The target is a rhodanese domain-containing protein from Trypanosoma.

Target sequence: MGQSTSYEELDRKRALNKFHMAALLKSKRSGKSENTFIVDVRDAFEVKRYGTIPFSVHIPSSEVRSAFRMSPTAFETKYKIRMPQASDKIVFFDQRHGRAATAVDVVEALGYRAATYFADGYNEWSKFTQGEQEEDL

Starting binder sequence: MDEEAVRALIRRYLEKMKKLGADVGEYALQFAELWSNARLVLDEDEREEALRERMEFALRKVEERARRQ

This is the structural model for those sequences.
């Protein structure tokens, strides 16, 4: 049985697409998945201009390392949600995917064991939620 | 549902779609990827529900196209 390289295989195990995100949002709307955090790592200009994904917290990519090293009290004061624990699920996204994939690497180095990223990014999400894209292939 | 049951369910949907003229290669990848990584964000019940809903939606769209032809 053939195997892909370990780096490519690991990256796929951390990447989510728009259908995963749609299902996660449905779960959160029903009051579930409270221990899964969605983090928008775009800069403030992008969030102001384009909006964000529901249930997300905005932590710009330049702040990710310092944010996840804060005390829980400092984190909660700044970002208005409780600080994720190391076992909590975290989904990072940006406009596409590069900053989000980097954020996964950053928090994994800090001991977070369940970090993932939305590989389609906000650009694809906005098309999907606006109904401008066919869902069939 | 165990992994064999999931694979069998996916195959049943793909067979229906193929009989209606759909190119099932992309759907096969979509359903497998959805199932595999949904565990990263959903519990097992929600994971199964998400897969079924996605497959039903895709099948309905394929059915609509087949009726127009």
């Amino acid at each position: 049985m053939g195997q892909s390289t370990s780096y490519e295989e690991l990256d796929r195990k951390r990447a989510l697409n728009k259908f995963h995100m749609a299902a996660l949002l449905k779960s959160k709307r029903s009051g579930k998945s409270e221990n899964t955090f969605i983090v928008d790592v775009r800069d403030a200009f992008e969030v102001k201009r384009y909006g964000t994904i529901p249930f997300s917290v905005h932590i710009p990519s330049s702040e990710v390392r310092s944010a996840f090293r804060m005390s829980p009290t400092a984190f909660e004061t700044k970002y208005k949600i409780r600080m994720p624990q190391a076992s909590d699920k975290i989904v990072f996204f940006d406009q596409r995917h590069g900053r989000a994939a980097t954020a996964v690497d950053v928090v994994e180095a800090l001991g977070y064991r369940a970090a993932t990223y939305f590989a389609d990014g906000y650009n694809e999400w906005s098309k999907f939620t606006q109904g401008e894209q066919e869902e069939d292939l | 549902m165990d992994e064999e049951a999931v694979r069998a369910l996916i195959r049943r949907y793909l067979e229906k779609m193929k009989k209606l003229g759909a190119d099932v290669g992309e759907y096969a990848l979509q359903f497998a990827e959805l199932w595999s990584n949904a565990r990263l964000v959903l519990d097992e019940d929600e994971r199964e529900e998400a897969l079924r809903e996605r497959m039903e939606f895709a099948l309905r769209k394929v059915e609509e196209r087949a009726r127009r032809q």

All structures and outcomes here were predicted by computation, and none was tested in an experiment.

The first mutant changed binder phenylalanine 57 to tyrosine, at a third-helix position that lay against the target's Glu135. Predicted affinity was essentially unchanged, and the starting design remained the parent. The tyrosine only grazed target Gln133, so its added hydroxyl apparently found no useful partner.

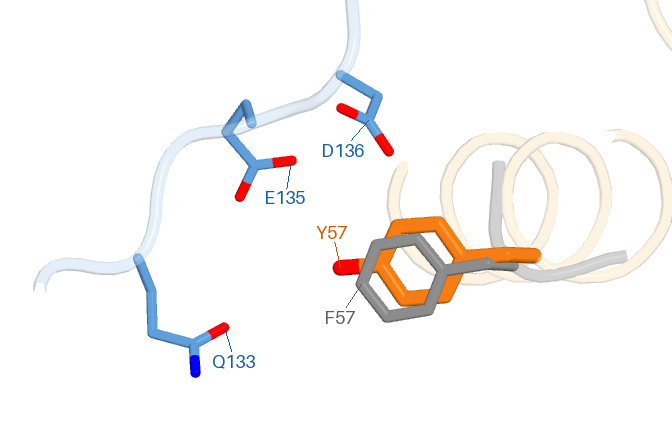
Phenylalanine 57 to tyrosine near target Gln133, Glu135 and Asp136, with the old side chain gray, the new one orange and target residues blue. Throughout, dashed lines are the polar contacts of just the one model drawn; the text counts only contacts that most of the models share.

Next came leucine 40 to glycine, in the loop between the binder's second and third helices, where the leucine rested on target Arg14, Leu16 and Thr116. The modelled interface improved, and this mutant became the parent. Gly40 merely brushed target Lys89 and Ala114, but the binder shifted. Its Tyr27 gained a hydrogen bond to target Glu135 and its Ala38 settled against target His20, while earlier contacts made by binder Gln30, Glu33 and Asn37 were lost. A smaller, more flexible loop residue probably allowed a better overall fit.

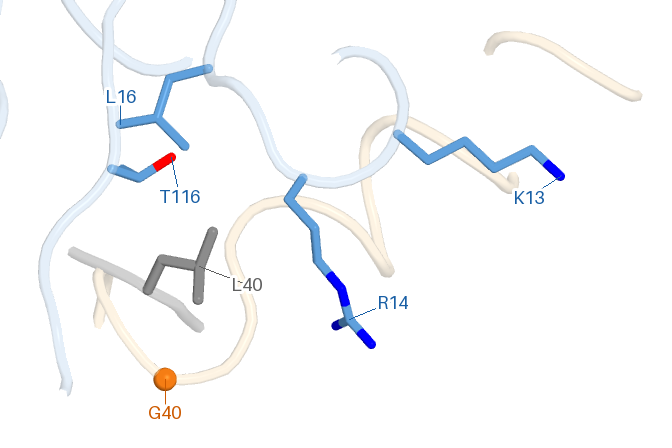
Leucine 40 to glycine, with target Lys13, Arg14, Leu16 and Thr116.

Asparagine 37 to valine altered a second-helix residue that now touched target Lys13. Predicted affinity fell sharply. The valine reached target Arg14 and His20, but binder Glu26 and Tyr27 lost contact with target Leu137. Valine is branched close to the backbone and has no polar group, so it may have suited this helix end and its charged surroundings poorly.

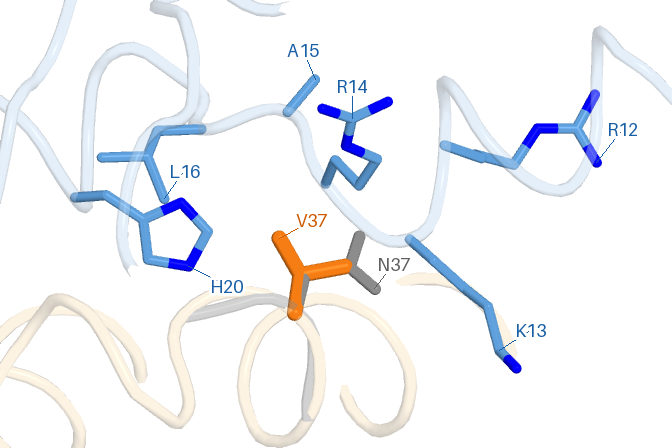
Asparagine 37 to valine beside target Arg12 to Leu16 and His20.

The neighboring edit, alanine 38 to threonine, replaced a methyl group lying against target His20. The modelled interface deteriorated badly. No reliable binding arrangement emerged, which suggested that the gap beside the histidine had little room for a larger side chain.

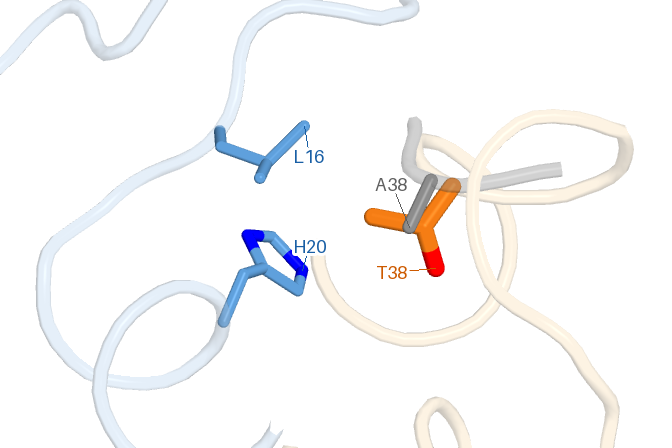
Alanine 38 to threonine, with target Leu16 and His20.

One mutant combined tyrosine 27 to arginine, alanine 38 to tyrosine and phenylalanine 57 to methionine. On the target, Tyr27 had hydrogen-bonded to Glu135 and touched Leu137, Ala38 had met His20, and Phe57 had covered Phe19, Gln133 and Glu135. Predicted affinity was much lower. In a shifted pose, Arg27 bonded to the Leu137 backbone, Tyr38 lay on His20 and Ala23, and Met57 had no stable contact. Binder Leu34 also lost its backbone hydrogen bond to His20. Crowding at position 38 would fit the threonine result, although the edits could not be separated.

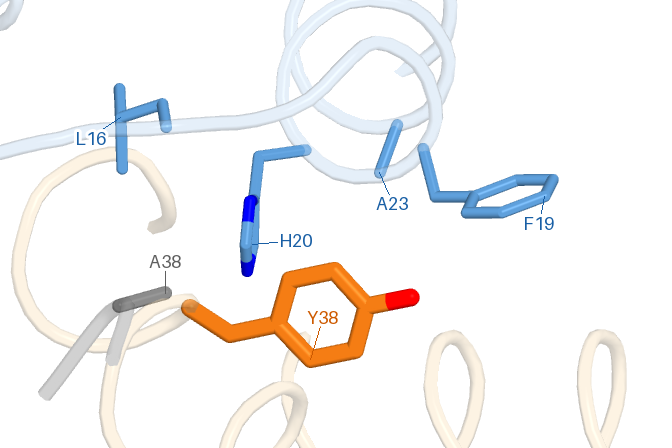
Alanine 38 to tyrosine, with target Leu16, Phe19, His20 and Ala23.

Arginine 39 to lysine, leucine 42 to lysine and arginine 65 to valine were then made together. In the loop, Arg39 had sat near the like-charged target Arg14, and Leu42 against target His20 and Leu24; Arg65 had just reached target Leu137. The modelled interface was far poorer. The binder could not be placed with confidence. Putting a charge into the leucine's largely nonpolar niche was a plausible cause, but that edit was not tried alone.

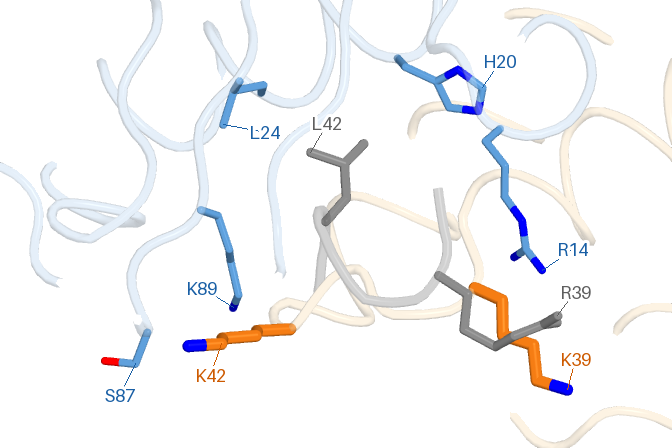
Leucine 42 to lysine and arginine 39 to lysine, overlaid on the parent's pose, with target Arg14, His20, Leu24, Ser87 and Lys89.

In the third helix, glutamate 53 to methionine replaced a side chain that scarcely reached target Phe19. Predicted affinity rose, and the edit was carried forward. Met53 lay across target Ala22 and Ala23, although binder Ala50 lost touch with Phe19. Those alanines offered a low, nonpolar patch of helix, which a flexible hydrophobic chain probably covered better than a carboxylate could.

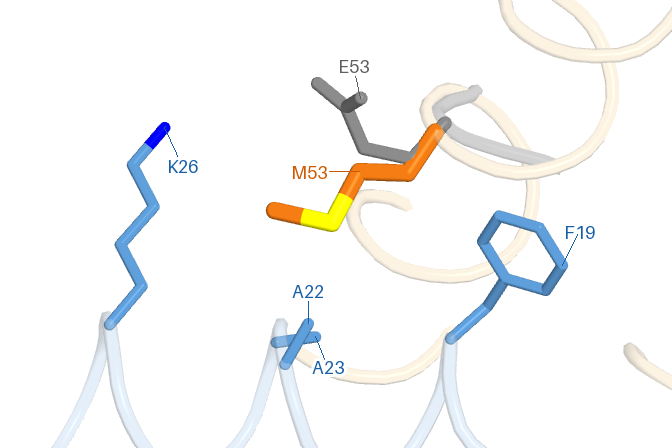
Glutamate 53 to methionine, with target Phe19, Ala22, Ala23 and Lys26.

A helical turn away, alanine 50 to tyrosine enlarged another residue resting on target His20. The modelled interface suffered heavily. The ring contacted target Phe19 and His20, but the binder moved: its Val41 picked up new contacts, while its Leu34 lost both residues, including the backbone hydrogen bond to His20. The tyrosine seemed to wedge the second helix away from its seat.

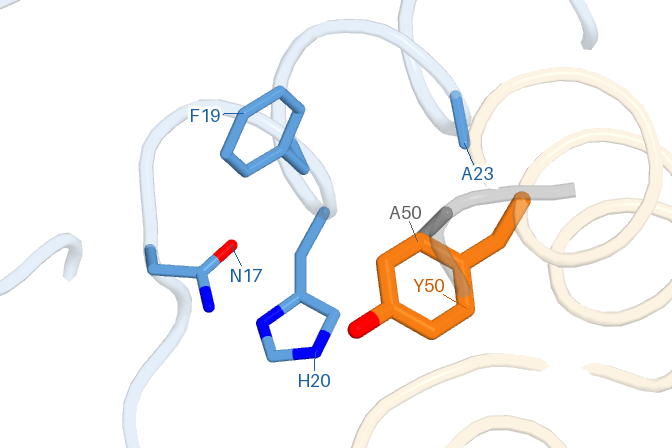
Alanine 50 to tyrosine, with target Asn17, Phe19, His20 and Ala23.

Arginine 54 to glutamine changed a side chain that leaned on target Phe19. Predicted affinity held level, and the parent was retained. Gln54 kept that contact and added a hydrogen bond to target Asn17, while binder Asn37 left target Lys13. The arginine's charge appeared dispensable, and the new bond brought no net benefit.

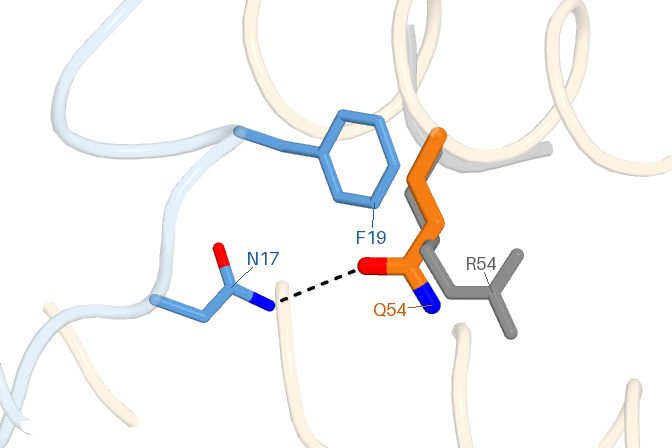
Arginine 54 to glutamine, with target Asn17 and Phe19.

Phenylalanine 57 to valine removed a ring that, in this parent, also touched target Phe19. The modelled interface was neither better nor worse, so the edit was not kept. Valine still reached Phe19, and binder Ala50 regained it, while Met53 slipped off target Ala23. Contact between aromatic rings was apparently not essential here.

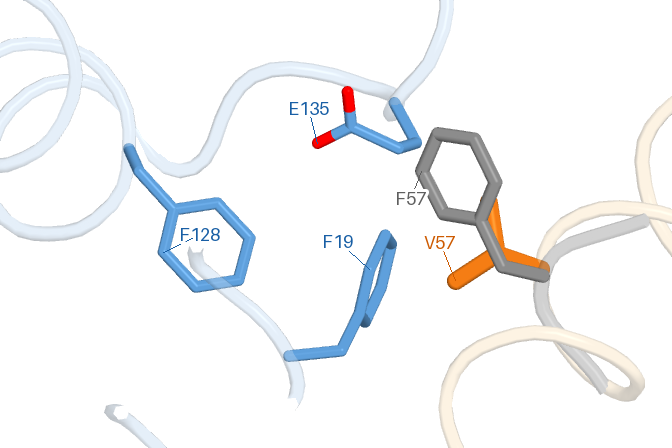
Phenylalanine 57 to valine, with target Phe19, Phe128 and Glu135.

With alanine 50 to aspartate, an acidic group took the place of the methyl facing target His20. Predicted affinity dropped steeply. There was no trustworthy pose to inspect. Together with the tyrosine result, this pointed to a tight site that accepted neither bulk nor a carboxylate stripped of its water.

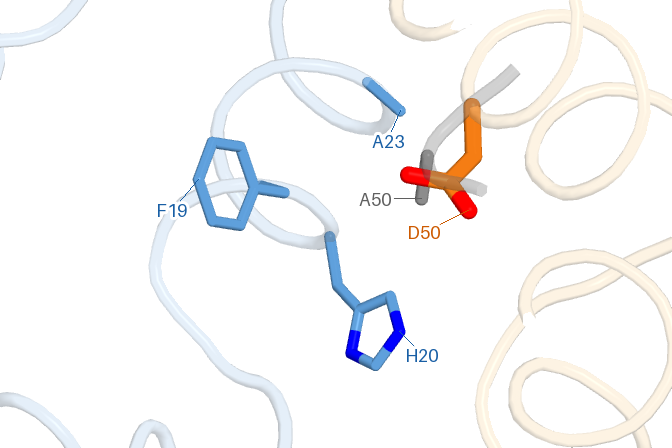
Alanine 50 to aspartate, with target Phe19, His20 and Ala23.

The next mutant carried serine 36 to glutamate, alanine 38 to glycine and valine 41 to phenylalanine. Ser36 had no lasting target contact, Ala38 touched target His20, and Val41, in the loop, touched target Thr116. The modelled interface improved, and all three edits passed into the new parent. Phe41 spread over target Arg14, Ala114, Ala115 and Thr116, and binder Arg39 gained a backbone hydrogen bond to Arg14. Glu36 only skimmed Arg14, as Gly38 did target Leu16 and His20. Broader loop packing and extra room at position 38 could both have helped, but no edit could be credited alone.

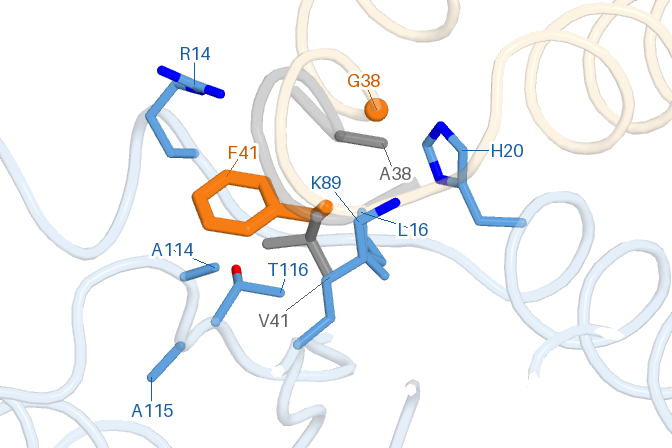
Valine 41 to phenylalanine and alanine 38 to glycine, with target Arg14, Leu16, His20, Lys89 and Ala114 to Thr116.

Phenylalanine 57 to glutamine put a polar side chain where the ring met target Phe19. Predicted affinity stayed about the same, as did the choice of parent. Gln57 preserved the contact, and binder Asn37 gained a backbone hydrogen bond to target Arg14. Position 57 again looked permissive, perhaps because it lay at the rim of the interface.

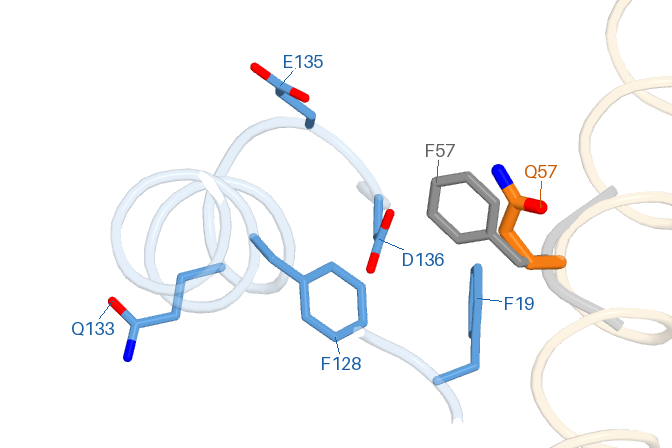
Phenylalanine 57 to glutamine, with target Phe19, Phe128, Gln133, Glu135 and Asp136.

Leucine 34 to alanine was combined with arginine 54 to valine and arginine 65 to histidine. On the target, Leu34 had both packed against His20 and made a backbone hydrogen bond to it, Arg54 had touched Phe19, and Arg65 had grazed Glu135. Predicted affinity was lower. Ala34 kept the bond but not the packing, Val54 still met Phe19, and His65 made no steady contact. Binder Phe41 also traded target Arg14, Ala114 and Ala115 for Leu16 and Thr36. Reduced cover over His20 was one possible explanation.

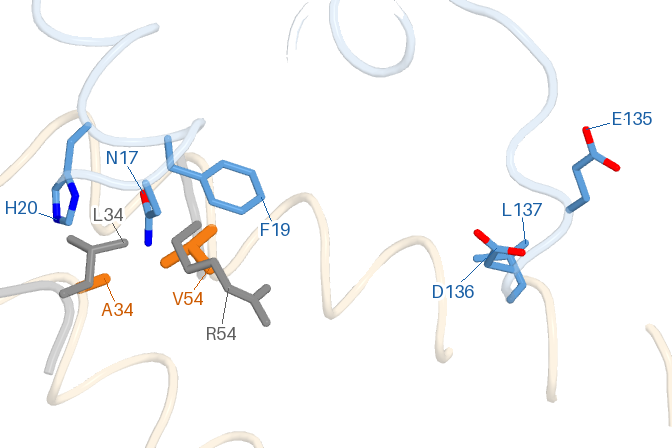
Leucine 34 to alanine and arginine 54 to valine, with target Asn17, Phe19, His20 and Glu135 to Leu137.

Phenylalanine 41 to isoleucine trimmed the loop residue that spanned target Arg14 and Ala114 to Thr116. The modelled interface showed no real change in quality, and the parent stood. Ile41 held only Ala114 and Thr116, and binder Arg39 lost its backbone bond to Arg14. A sizeable aliphatic group thus seemed sufficient, which cautioned against attributing the earlier gain to the aromatic ring.

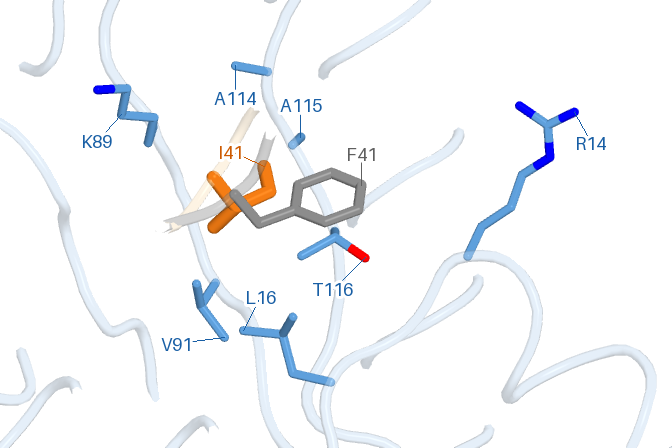
Phenylalanine 41 to isoleucine, with target Arg14, Leu16, Lys89, Val91 and Ala114 to Thr116.

Another mutant brought together glutamine 30 to lysine, glutamate 36 to lysine and phenylalanine 57 to methionine. The old residues had touched target Leu137, Arg14 (only lightly) and Phe19, respectively. Predicted affinity was comparable to the parent's, and the edits were set aside. Lys30 had no persistent partner, Lys36 made a backbone hydrogen bond to Arg14, and Met57 stayed on Phe19. Unless the effects cancelled, the negative charge at position 36 mattered little.

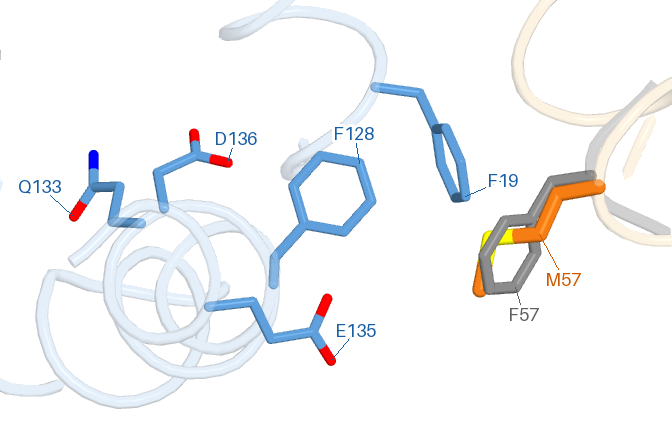
Phenylalanine 57 to methionine, with target Phe19, Phe128, Gln133, Glu135 and Asp136.

Leucine 34 to methionine, leucine 42 to asparagine and glutamate 46 to lysine followed as a group. Leu34 had held target His20, Leu42 had nestled among target Leu16, His20 and Leu24, and Glu46 had hydrogen-bonded to target Ser27 and Ser33. The modelled interface deteriorated severely. No convincing complex was found. Position 42 had again become polar, and lysine could not accept hydrogen bonds from the serines, though any of the edits might have been responsible.

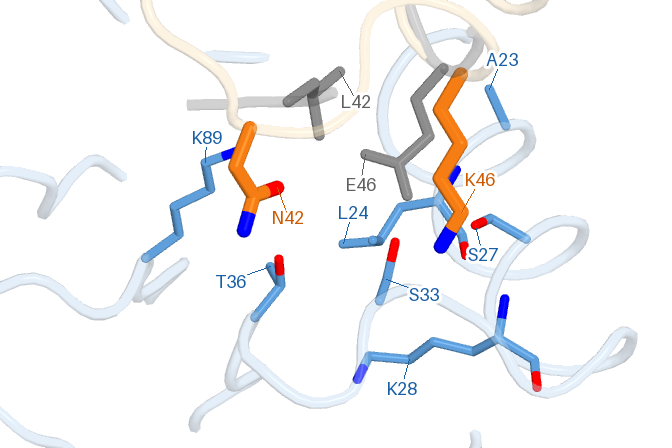
Glutamate 46 to lysine and leucine 42 to asparagine, overlaid on the parent's pose, with target Ala23, Leu24, Ser27, Lys28, Ser33, Thr36 and Lys89.

Glutamate 49 to histidine replaced a third-helix residue that lay on target Ala23 and formed a salt bridge with target Lys26. Predicted affinity hardly moved, leaving the parent in place. His49 touched both residues without the salt bridge, and binder Ala50 and Met53 gained contact with target Phe19. The ion pair may have been worth little, or the added packing may have offset its loss.

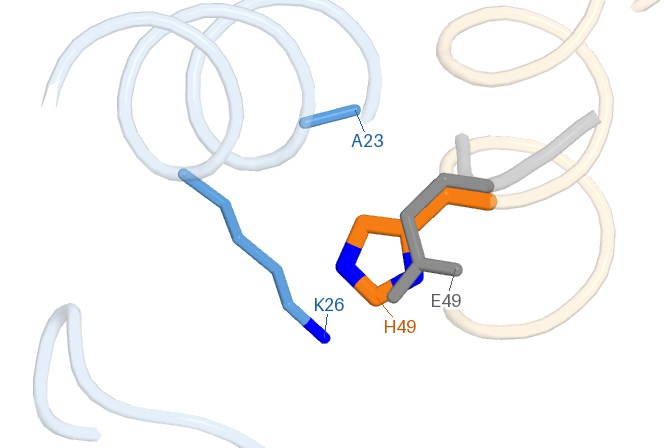
Glutamate 49 to histidine, with target Ala23 and Lys26.

The best design therefore carried serine 36 to glutamate, alanine 38 to glycine, leucine 40 to glycine, valine 41 to phenylalanine and glutamate 53 to methionine. Its interface was modelled with confidence, and its predicted affinity was far higher than that of the starting binder.

Final binder sequence: MDEEAVRALIRRYLEKMKKLGADVGEYALQFAELWENGRGFLDEDEREEALRMRMEFALRKVEERARRQ

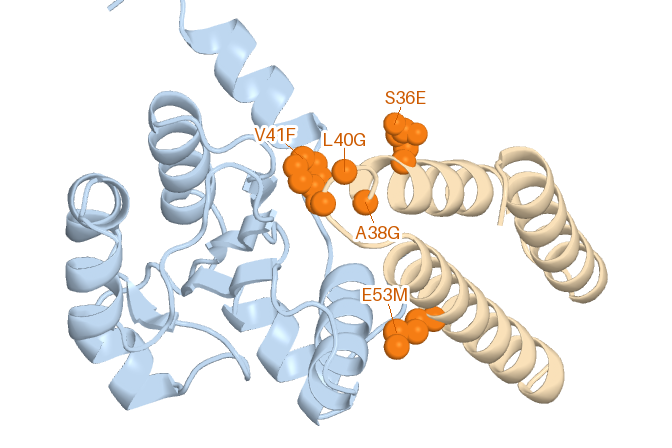
The final complex, with the target pale blue, the binder pale orange and side chains that differ from the start as orange spheres.

Overall, the predictions favored a close, mostly nonpolar fit around the target helix running from Phe19 to Ser27. That meant small binder residues at positions 38 and 50 beside target His20, and methionine at 53 over target Ala22 and Ala23. The loop did best with glycine at 40 and a substantial hydrophobic residue at 41, against target Ala114 and Thr116. Binder Leu34 and Leu42, which flanked His20, seemed worth preserving, though they were changed only in combination. The same held for the hydrogen bonds from binder Glu46 to target Ser27 and Ser33, and from binder Tyr27 to target Glu135. Binder Asp43 formed a salt bridge with target Lys89, but its value went untested.

Binder positions 49, 54 and 57 accepted substitutions without gain, as did 30 and 36 when changed together. The predictions argued against valine at 37, anything larger than alanine at 38, bulk or negative charge at 50 and, less certainly, a polar residue at 42.